# Editing an antibody against a Burkholderia DUF6566 protein

A lysine, with its long hydrocarbon stem and charged tip, sits on a helix of the target, the DUF6566 domain-containing protein from Burkholderia. The binder is an antibody Fv with a heavy chain (HC) and a light chain (LC), each numbered sequentially.

Target sequence: MHASEMFMGHEIRVEATRNERGAWVAHVRIFRDGAPVDLPAPELVTPEWLTCDEALRGGLDQGRIMLKTHDR

Starting design: VH: QVQLVQSGAEVKKPGASVKVSCKASGYTFTNQFINWMRQAPGQGLEWMGWIYTYSGTTTYADKFQGRVTFTLDTSISTAYMELSRLRSDDTAVYYCARDSDDIPSGDVFDIWGQGTLVTVSS VL: DVVMTQSPLSLPVTLGQPASISCRSSQSLVFSDGVTYLHWYLQKPGQSPQLLIYEVSNRFSGVPDRFSGSGSGTDFTLKISRVEAEDVGVYYCMQSFDSPATFGQGTKLEIK

Here is the predicted structure of the unmutated complex.
Amino acid sequence: MHASEMFMGHEIRVEATRNERGAWVAHVRIFRDGAPVDLPAPELVTPEWLTCDEALRGGLDQGRIMLKTHDR
Amino acid sequence: QVQLVQSGAEVKKPGASVKVSCKASGYTFTNQFINWMRQAPGQGLEWMGWIYTYSGTTTYADKFQGRVTFTLDTSISTAYMELSRLRSDDTAVYYCARDSDDIPSGDVFDIWGQGTLVTVSS
Amino acid sequence: DVVMTQSPLSLPVTLGQPASISCRSSQSLVFSDGVTYLHWYLQKPGQSPQLLIYEVSNRFSGVPDRFSGSGSGTDFTLKISRVEAEDVGVYYCMQSFDSPATFGQGTKLEIK
């Protein structure tokens, strides 16, 4: 399960997968011009969602926050 | 038409709190960053922080940390800014503004509310 | 915080003449993606600010082509080729490179 969007000159890519508890988690990756960018995650605790679509939207939102809070 | 409409002017005593509303119309209120700025009379603009309308995640400028709170009521497409322990130098026009949807670099405010004058006097 | 310094702070101009406003940042606003995070707003009398120029030189939708922006790194300029009565107001530069976002002090453009 995958989603992506463009934000602040970057591509946010999200993969949603199920964990051991059967909850959905989002794996967020940020790219600029096709190259990965390493940005700090906004939270220490990984959020869990009930559905894949919620995890995809949540992951995209995490990516937006990562970019908004990162000093350039 | 797309707009942000703010609540009316307020007069407060030092030590009180004020809560300013910012209602969106003409667009979908989700997945947006609502920024708050203020402008003291005859002065320039000062950024206070933002709230993300989907999750309610907030960032406050260090100067306001501990005194300002941003909240949402998504059922009525409204953001709120509450500033506590008011003092006379908090007298300003307070603005809400959103990040542009059309500018991929972000951090650019394309729609501003009309402003809310908050006067703090003894 | 990034300090934004504008000059002049007051700019009286004759109708139909050009105007130029300078903005300087305390650090470079160029990111490794090649984008420079410098923007211009106009606040007309009695109004809220409105976006004029984004990313140094891009006019926002509906902004007349008599407005142009230029600059690099830390030194930026907004130009108006022929000032009109509707251009009266306070011009602000803003950086969005580092948090907190910061504005210049403003340049008040007036008709002589």

All structures and effects on binding here are computed predictions, not laboratory measurements. Each mutant is made from, and compared with, the best design so far, called the parent.

## The first and second HC loops and their neighbours

Is HC F33I/Y52N with LC F31M tolerated without loss of predicted affinity? The starting design has no reliable pose on the target, so the old contacts are unknown. No, predicted affinity falls. The mutant has no reliable pose either. Removing aromatic rings may cost packing surface, but no single edit can be blamed.

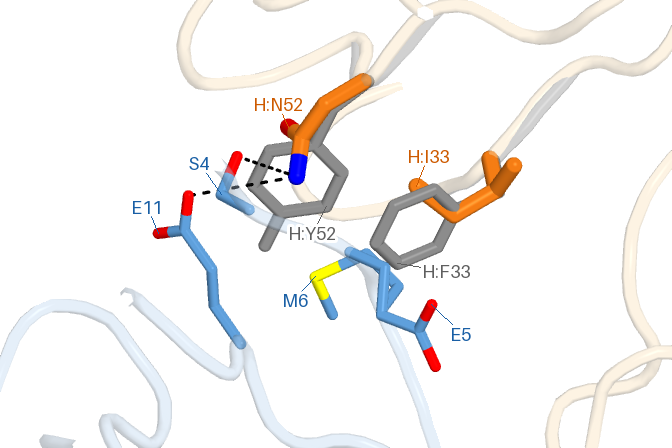
HC F33I/Y52N, with the old binder laid onto the new pose, shows old side chains in gray, new ones in orange and target S4, E5, M6 and E11 in blue. Only one of the repeated predictions is pictured each time, with dashes for its possible hydrogen bonds; the text follows the consensus of the predictions, so the two can differ.

Does HC W50K, in CDR-H2, damage modelled binding? It does; binding is predicted to suffer. A broad ring becomes a flexible cation, but without a trustworthy pose, contacts cannot explain the loss.

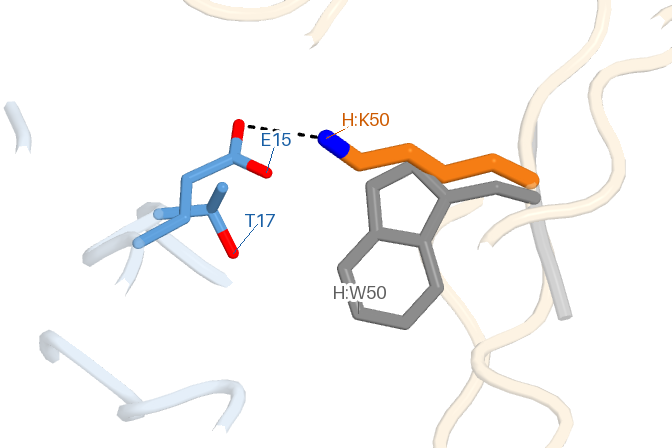
HC W50K appears with target E15 and T17, the old binder laid onto the new pose.

What does HC Y52H/T53D/D99R do to predicted affinity? It reduces it. These edits rearrange charge across CDR-H2 and CDR-H3, and their separate effects are unknown.

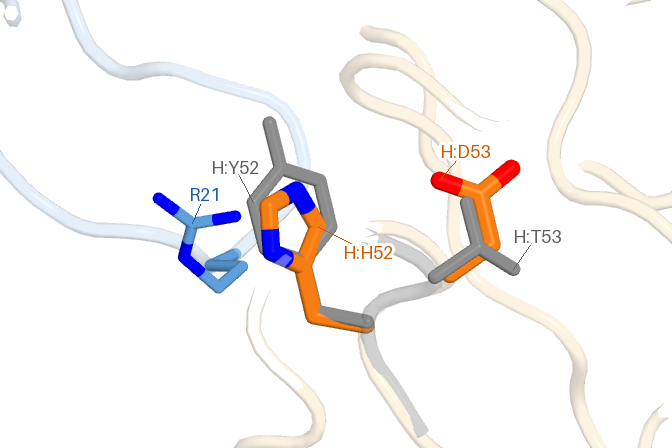
HC Y52H/T53D appears with target R21, the old binder laid onto the new pose.

## CDR-H3 and the surrounding loops

Which is predicted to bind more strongly, HC D107N or the parent? Neither; they look equivalent. Removing this CDR-H3 charge leaves the pose uncertain, and the parent stays.

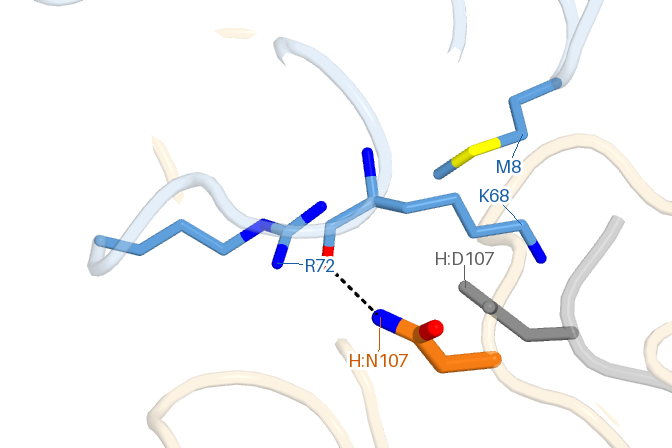
HC D107N is shown with target M8, K68 and R72.

Is HC S105E, which adds an acid to the same loop, tolerated? Yes, with predicted affinity about unchanged. The pose remains unsettled, and the edit is not kept.

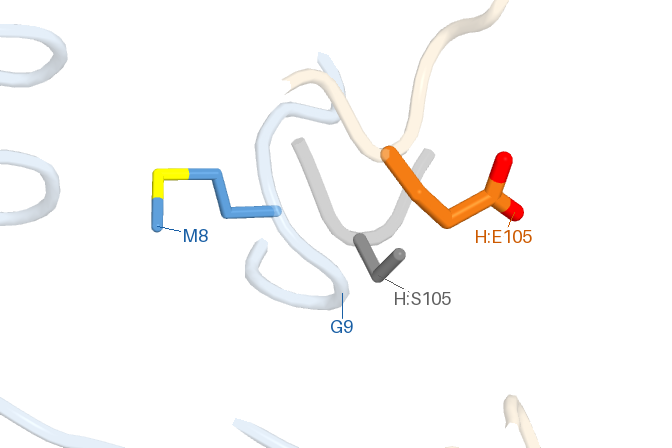
HC S105E is shown with target M8 and G9.

Does HC T57S, in CDR-H2, harm computed binding? It does; the prediction worsens. Only a methyl group is removed, and no dependable contacts show why that matters.

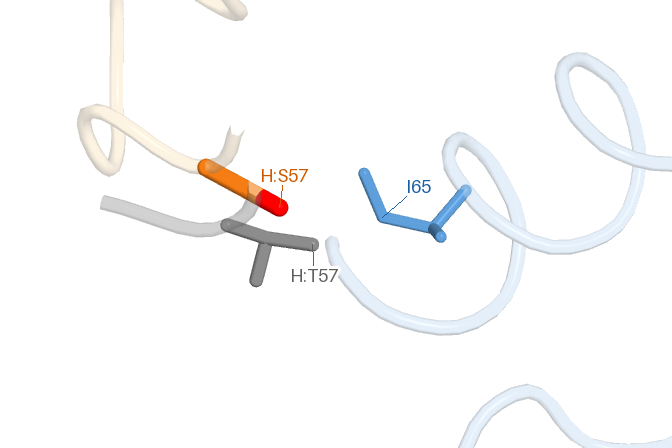
HC T57S is shown with target I65.

What does HC N31K, in CDR-H1, do to expected affinity? It leaves it about the same. The added positive charge has no identifiable partner, and the starting design remains the parent.

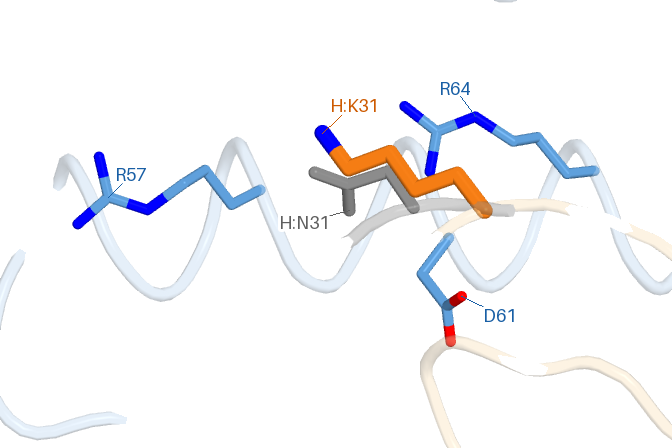
HC N31K is shown with target R57, D61 and R64.

Which binds more strongly in the model, the parent or HC P104L/G106F with LC D33Q? The parent does. Replacing both proline and glycine could reshape CDR-H3, but the pose is uncertain and the LC edit may also contribute.

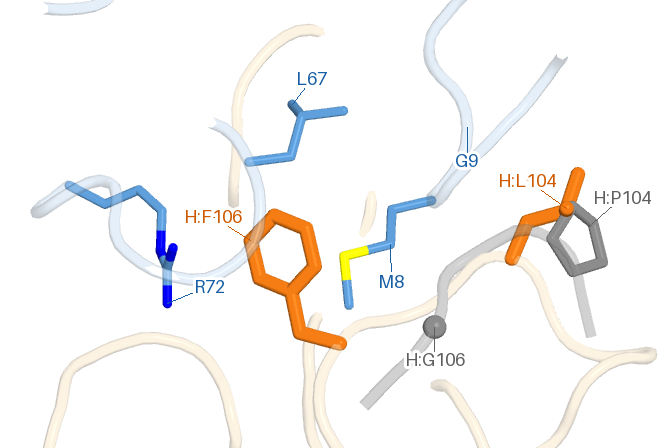
HC P104L/G106F is shown with target M8, G9, L67 and R72.

Is HC G106M tolerated, replacing a CDR-H3 glycine with no established contacts? Yes, and predicted affinity even improves, making this mutant the parent. There is now a credible pose, with HC M106 nestled against target M8, H10, L67 and H70. Its flexible, nonpolar side chain probably fills space that glycine leaves empty. Phenylalanine was tried here only alongside other edits, so its own fit is unknown.

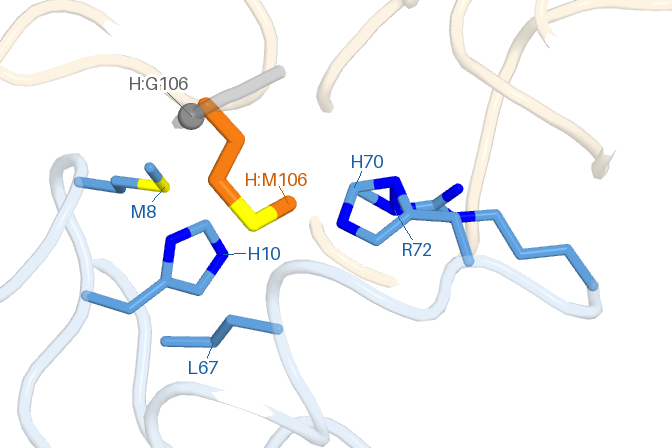
HC G106M appears with target M8, H10, L67, H70 and R72, the old binder laid onto the new pose.

## CDR-L1 and the target's loops

Does LC F31Y damage modelled binding, given that the old ring rests against target V37, L39 and R72? It does; binding is predicted to weaken. The mutant can no longer be placed with confidence. The added hydroxyl may be poorly suited to the nonpolar surface of target V37 and L39.

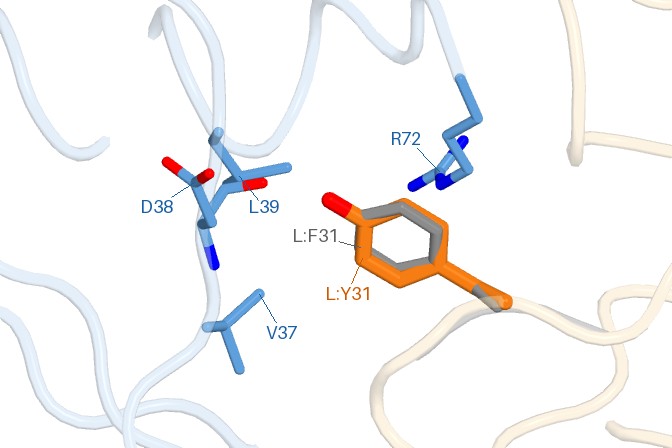
LC F31Y appears with target V37, D38, L39 and R72, the mutant laid onto the parent's pose.

## The target's helix

What does HC Y52L/D99E with LC S99G do to predicted affinity? In the parent, HC Y52 hydrogen-bonds to target D61 and lies along D61, R64 and I65. HC D99 contacts target M8 and forms a salt bridge with K68, while LC S99 only grazes target H70 and D71. Predicted affinity drops sharply, and the pose becomes uncertain. Losing the ring or lengthening the acid could disturb the fit to the helix, though neither is tested alone.

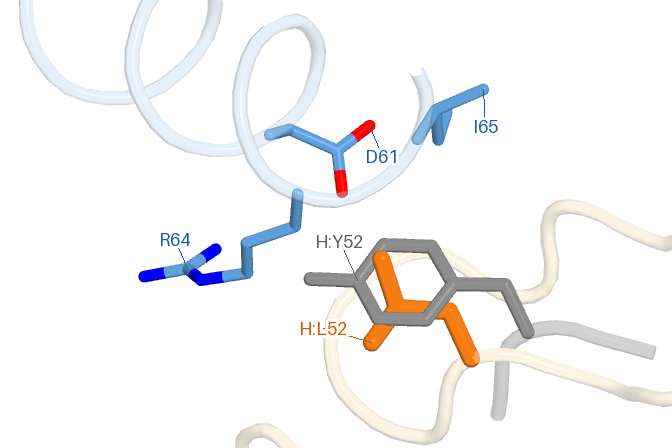
HC Y52L is shown with target D61, R64 and I65.

Which is expected to bind more strongly, HC N31G/F33W/S105I or the parent? HC N31 makes a backbone hydrogen bond with target R64, HC F33 sits against target F7, M8, R64, I65 and K68, and HC S105 brushes target M8 and G9. The parent is predicted to be far stronger. The mutant lacks a reliable pose. Tryptophan may crowd the space that phenylalanine fits, but the other edits could also be responsible.

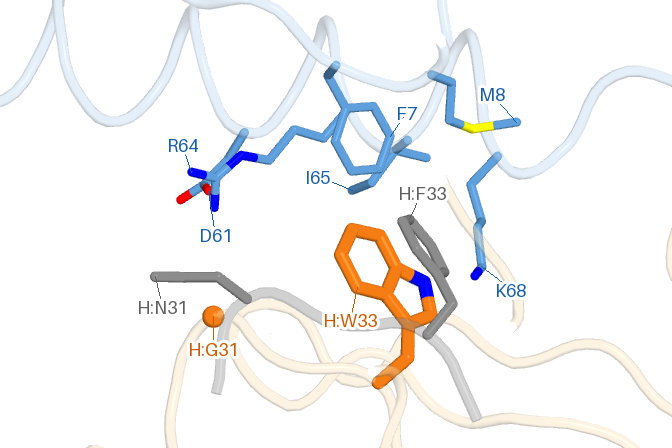
HC N31G/F33W is shown with target F7, M8, D61, R64, I65 and K68.

Is HC N35Y tolerated where the asparagine hydrogen-bonds to target K68? No, predicted affinity falls, and the parent stays. The new contacts are uncertain, but a bulky ring probably cannot reproduce the small amide's bond to the lysine.

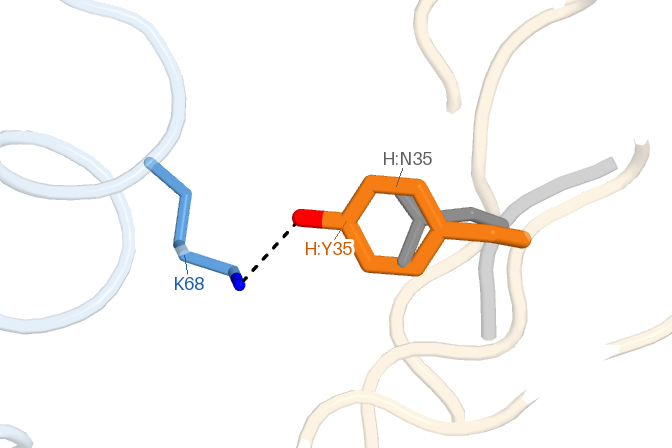
HC N35Y is shown with target K68.

Does HC N31R, at the position with a backbone hydrogen bond to target R64, damage computed binding? It doesn't; predicted binding improves greatly, and this mutant becomes the parent. HC R31 keeps that bond, lies against target R64 and forms salt bridges with target E5 and D61. Elsewhere, LC F31 and D33 lose touch with target V37, and LC D33 loses its hydrogen bond to target H10.

The new salt bridges plausibly outweigh both those losses and the like charge of target R64. Lysine here made little difference earlier, perhaps because it lacks arginine's broad, forked tip, or because that parent lacked HC M106 and a settled pose.

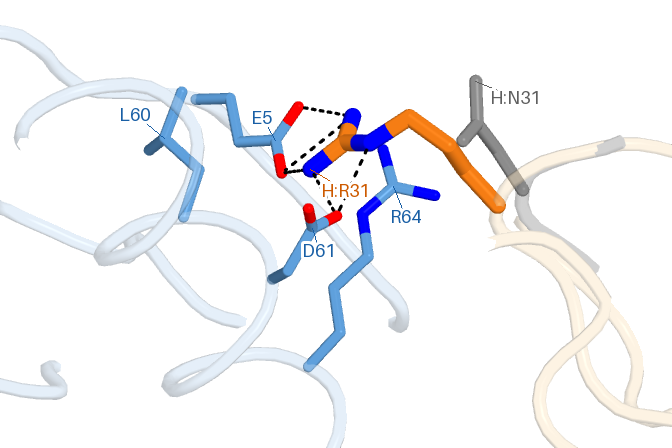
HC N31R is shown with target E5, L60, D61 and R64.

## The LC loops, CDR-H2 and the target's tail

What does LC D98S, removing a CDR-L3 acid close to the similarly charged target D71, do to predicted affinity? It leaves it essentially alone, and the edit is not kept. The LC S98 backbone hydrogen-bonds to the backbone of target H70, and LC D33 regains contact with target V37. These changes look helpful, so the contacts do not explain the flat result.

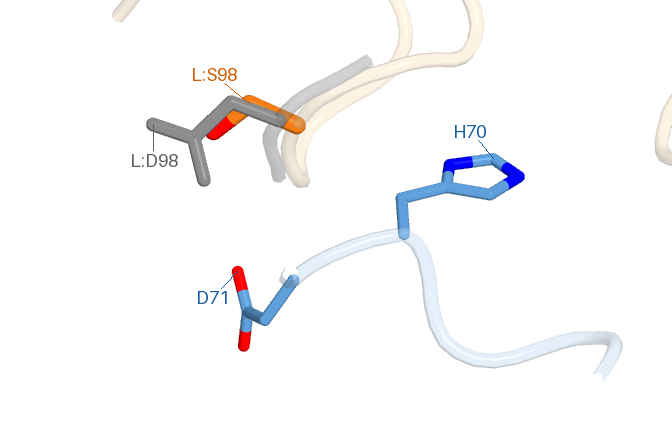
LC D98S is shown with target H70 and D71.

Which is predicted to bind more strongly, the parent or HC Y52F with LC Y37L/F97G? HC Y52 lies on the helix and hydrogen-bonds to target D61, while LC Y37 and F97 both press against target R72. The mutant appears stronger in the model and is carried forward.

HC F52 gives up the hydrogen bond but still covers target D61, R64 and I65. LC L37 only skims target H70, as LC G97 does H70 and R72. LC F31 shifts from target R72 to H70, and LC D33 recovers its bond to target H10 and meets R32. HC Y54 loses contact with target D61, and HC P104 loses a backbone hydrogen bond with target R32. Smaller LC side chains may let the target's tail settle differently, but no edit can take the credit alone.

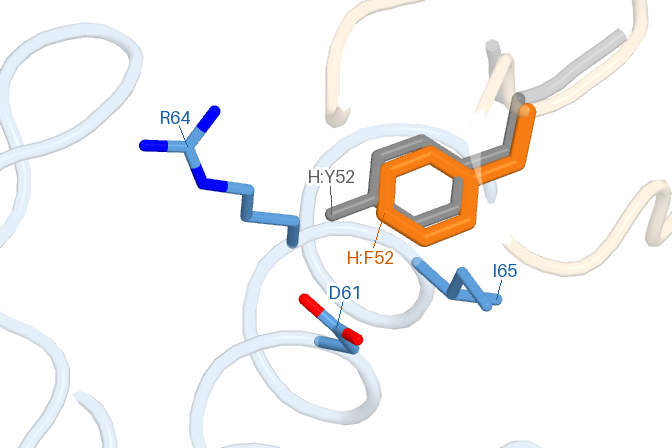
HC Y52F is shown with target D61, R64 and I65.

## The whole interface

The best design carries HC N31R/Y52F/G106M and LC Y37L/F97G. It is predicted to bind far better than the start, with a confidently modelled interface.

Final design: VH: QVQLVQSGAEVKKPGASVKVSCKASGYTFTRQFINWMRQAPGQGLEWMGWIFTYSGTTTYADKFQGRVTFTLDTSISTAYMELSRLRSDDTAVYYCARDSDDIPSMDVFDIWGQGTLVTVSS VL: DVVMTQSPLSLPVTLGQPASISCRSSQSLVFSDGVTLLHWYLQKPGQSPQLLIYEVSNRFSGVPDRFSGSGSGTDFTLKISRVEAEDVGVYYCMQSGDSPATFGQGTKLEIK

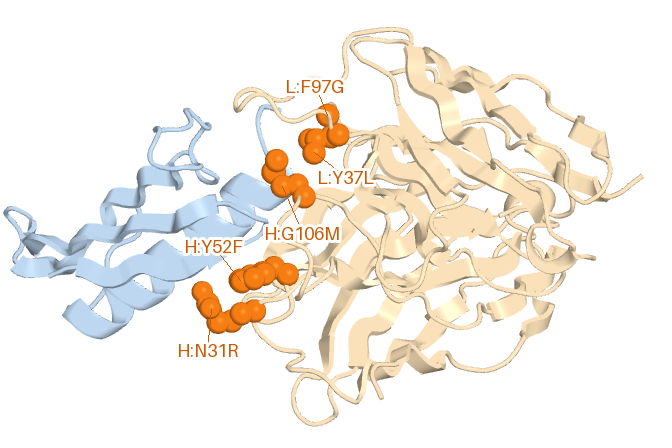
The final complex shows the target in pale blue and the binder in pale orange, with side chains that differ from the start as orange spheres.

What does this target want from a binder? The predictions most clearly favor arginine at HC 31, reaching target E5 and D61, and methionine at HC 106, against target M8, H10, L67 and H70. Along the helix they favor phenylalanine at HC 33 and 52, with no apparent need for a hydroxyl at 52, while HC T57 touches target I65.

Target K68 is surrounded by a hydrogen bond from HC N35, salt bridges from HC D99 and D107, and the ring of HC W50. The need for charge at HC 107 is unproven, since removing it changed little in the starting design. On the LC, F31 covers target L39 and H70, and the acids D33 and D98 pair with target R32 and R72 respectively. Smaller residues at LC 37 and 97 are accepted, at least together with HC F52.

The predictions argue against lysine at HC 50, serine at HC 57, and tyrosine at HC 35 or LC 31. Less certainly, because those edits came in groups, they also discourage replacing HC F33 or D99, or giving up the six-membered ring at HC 52.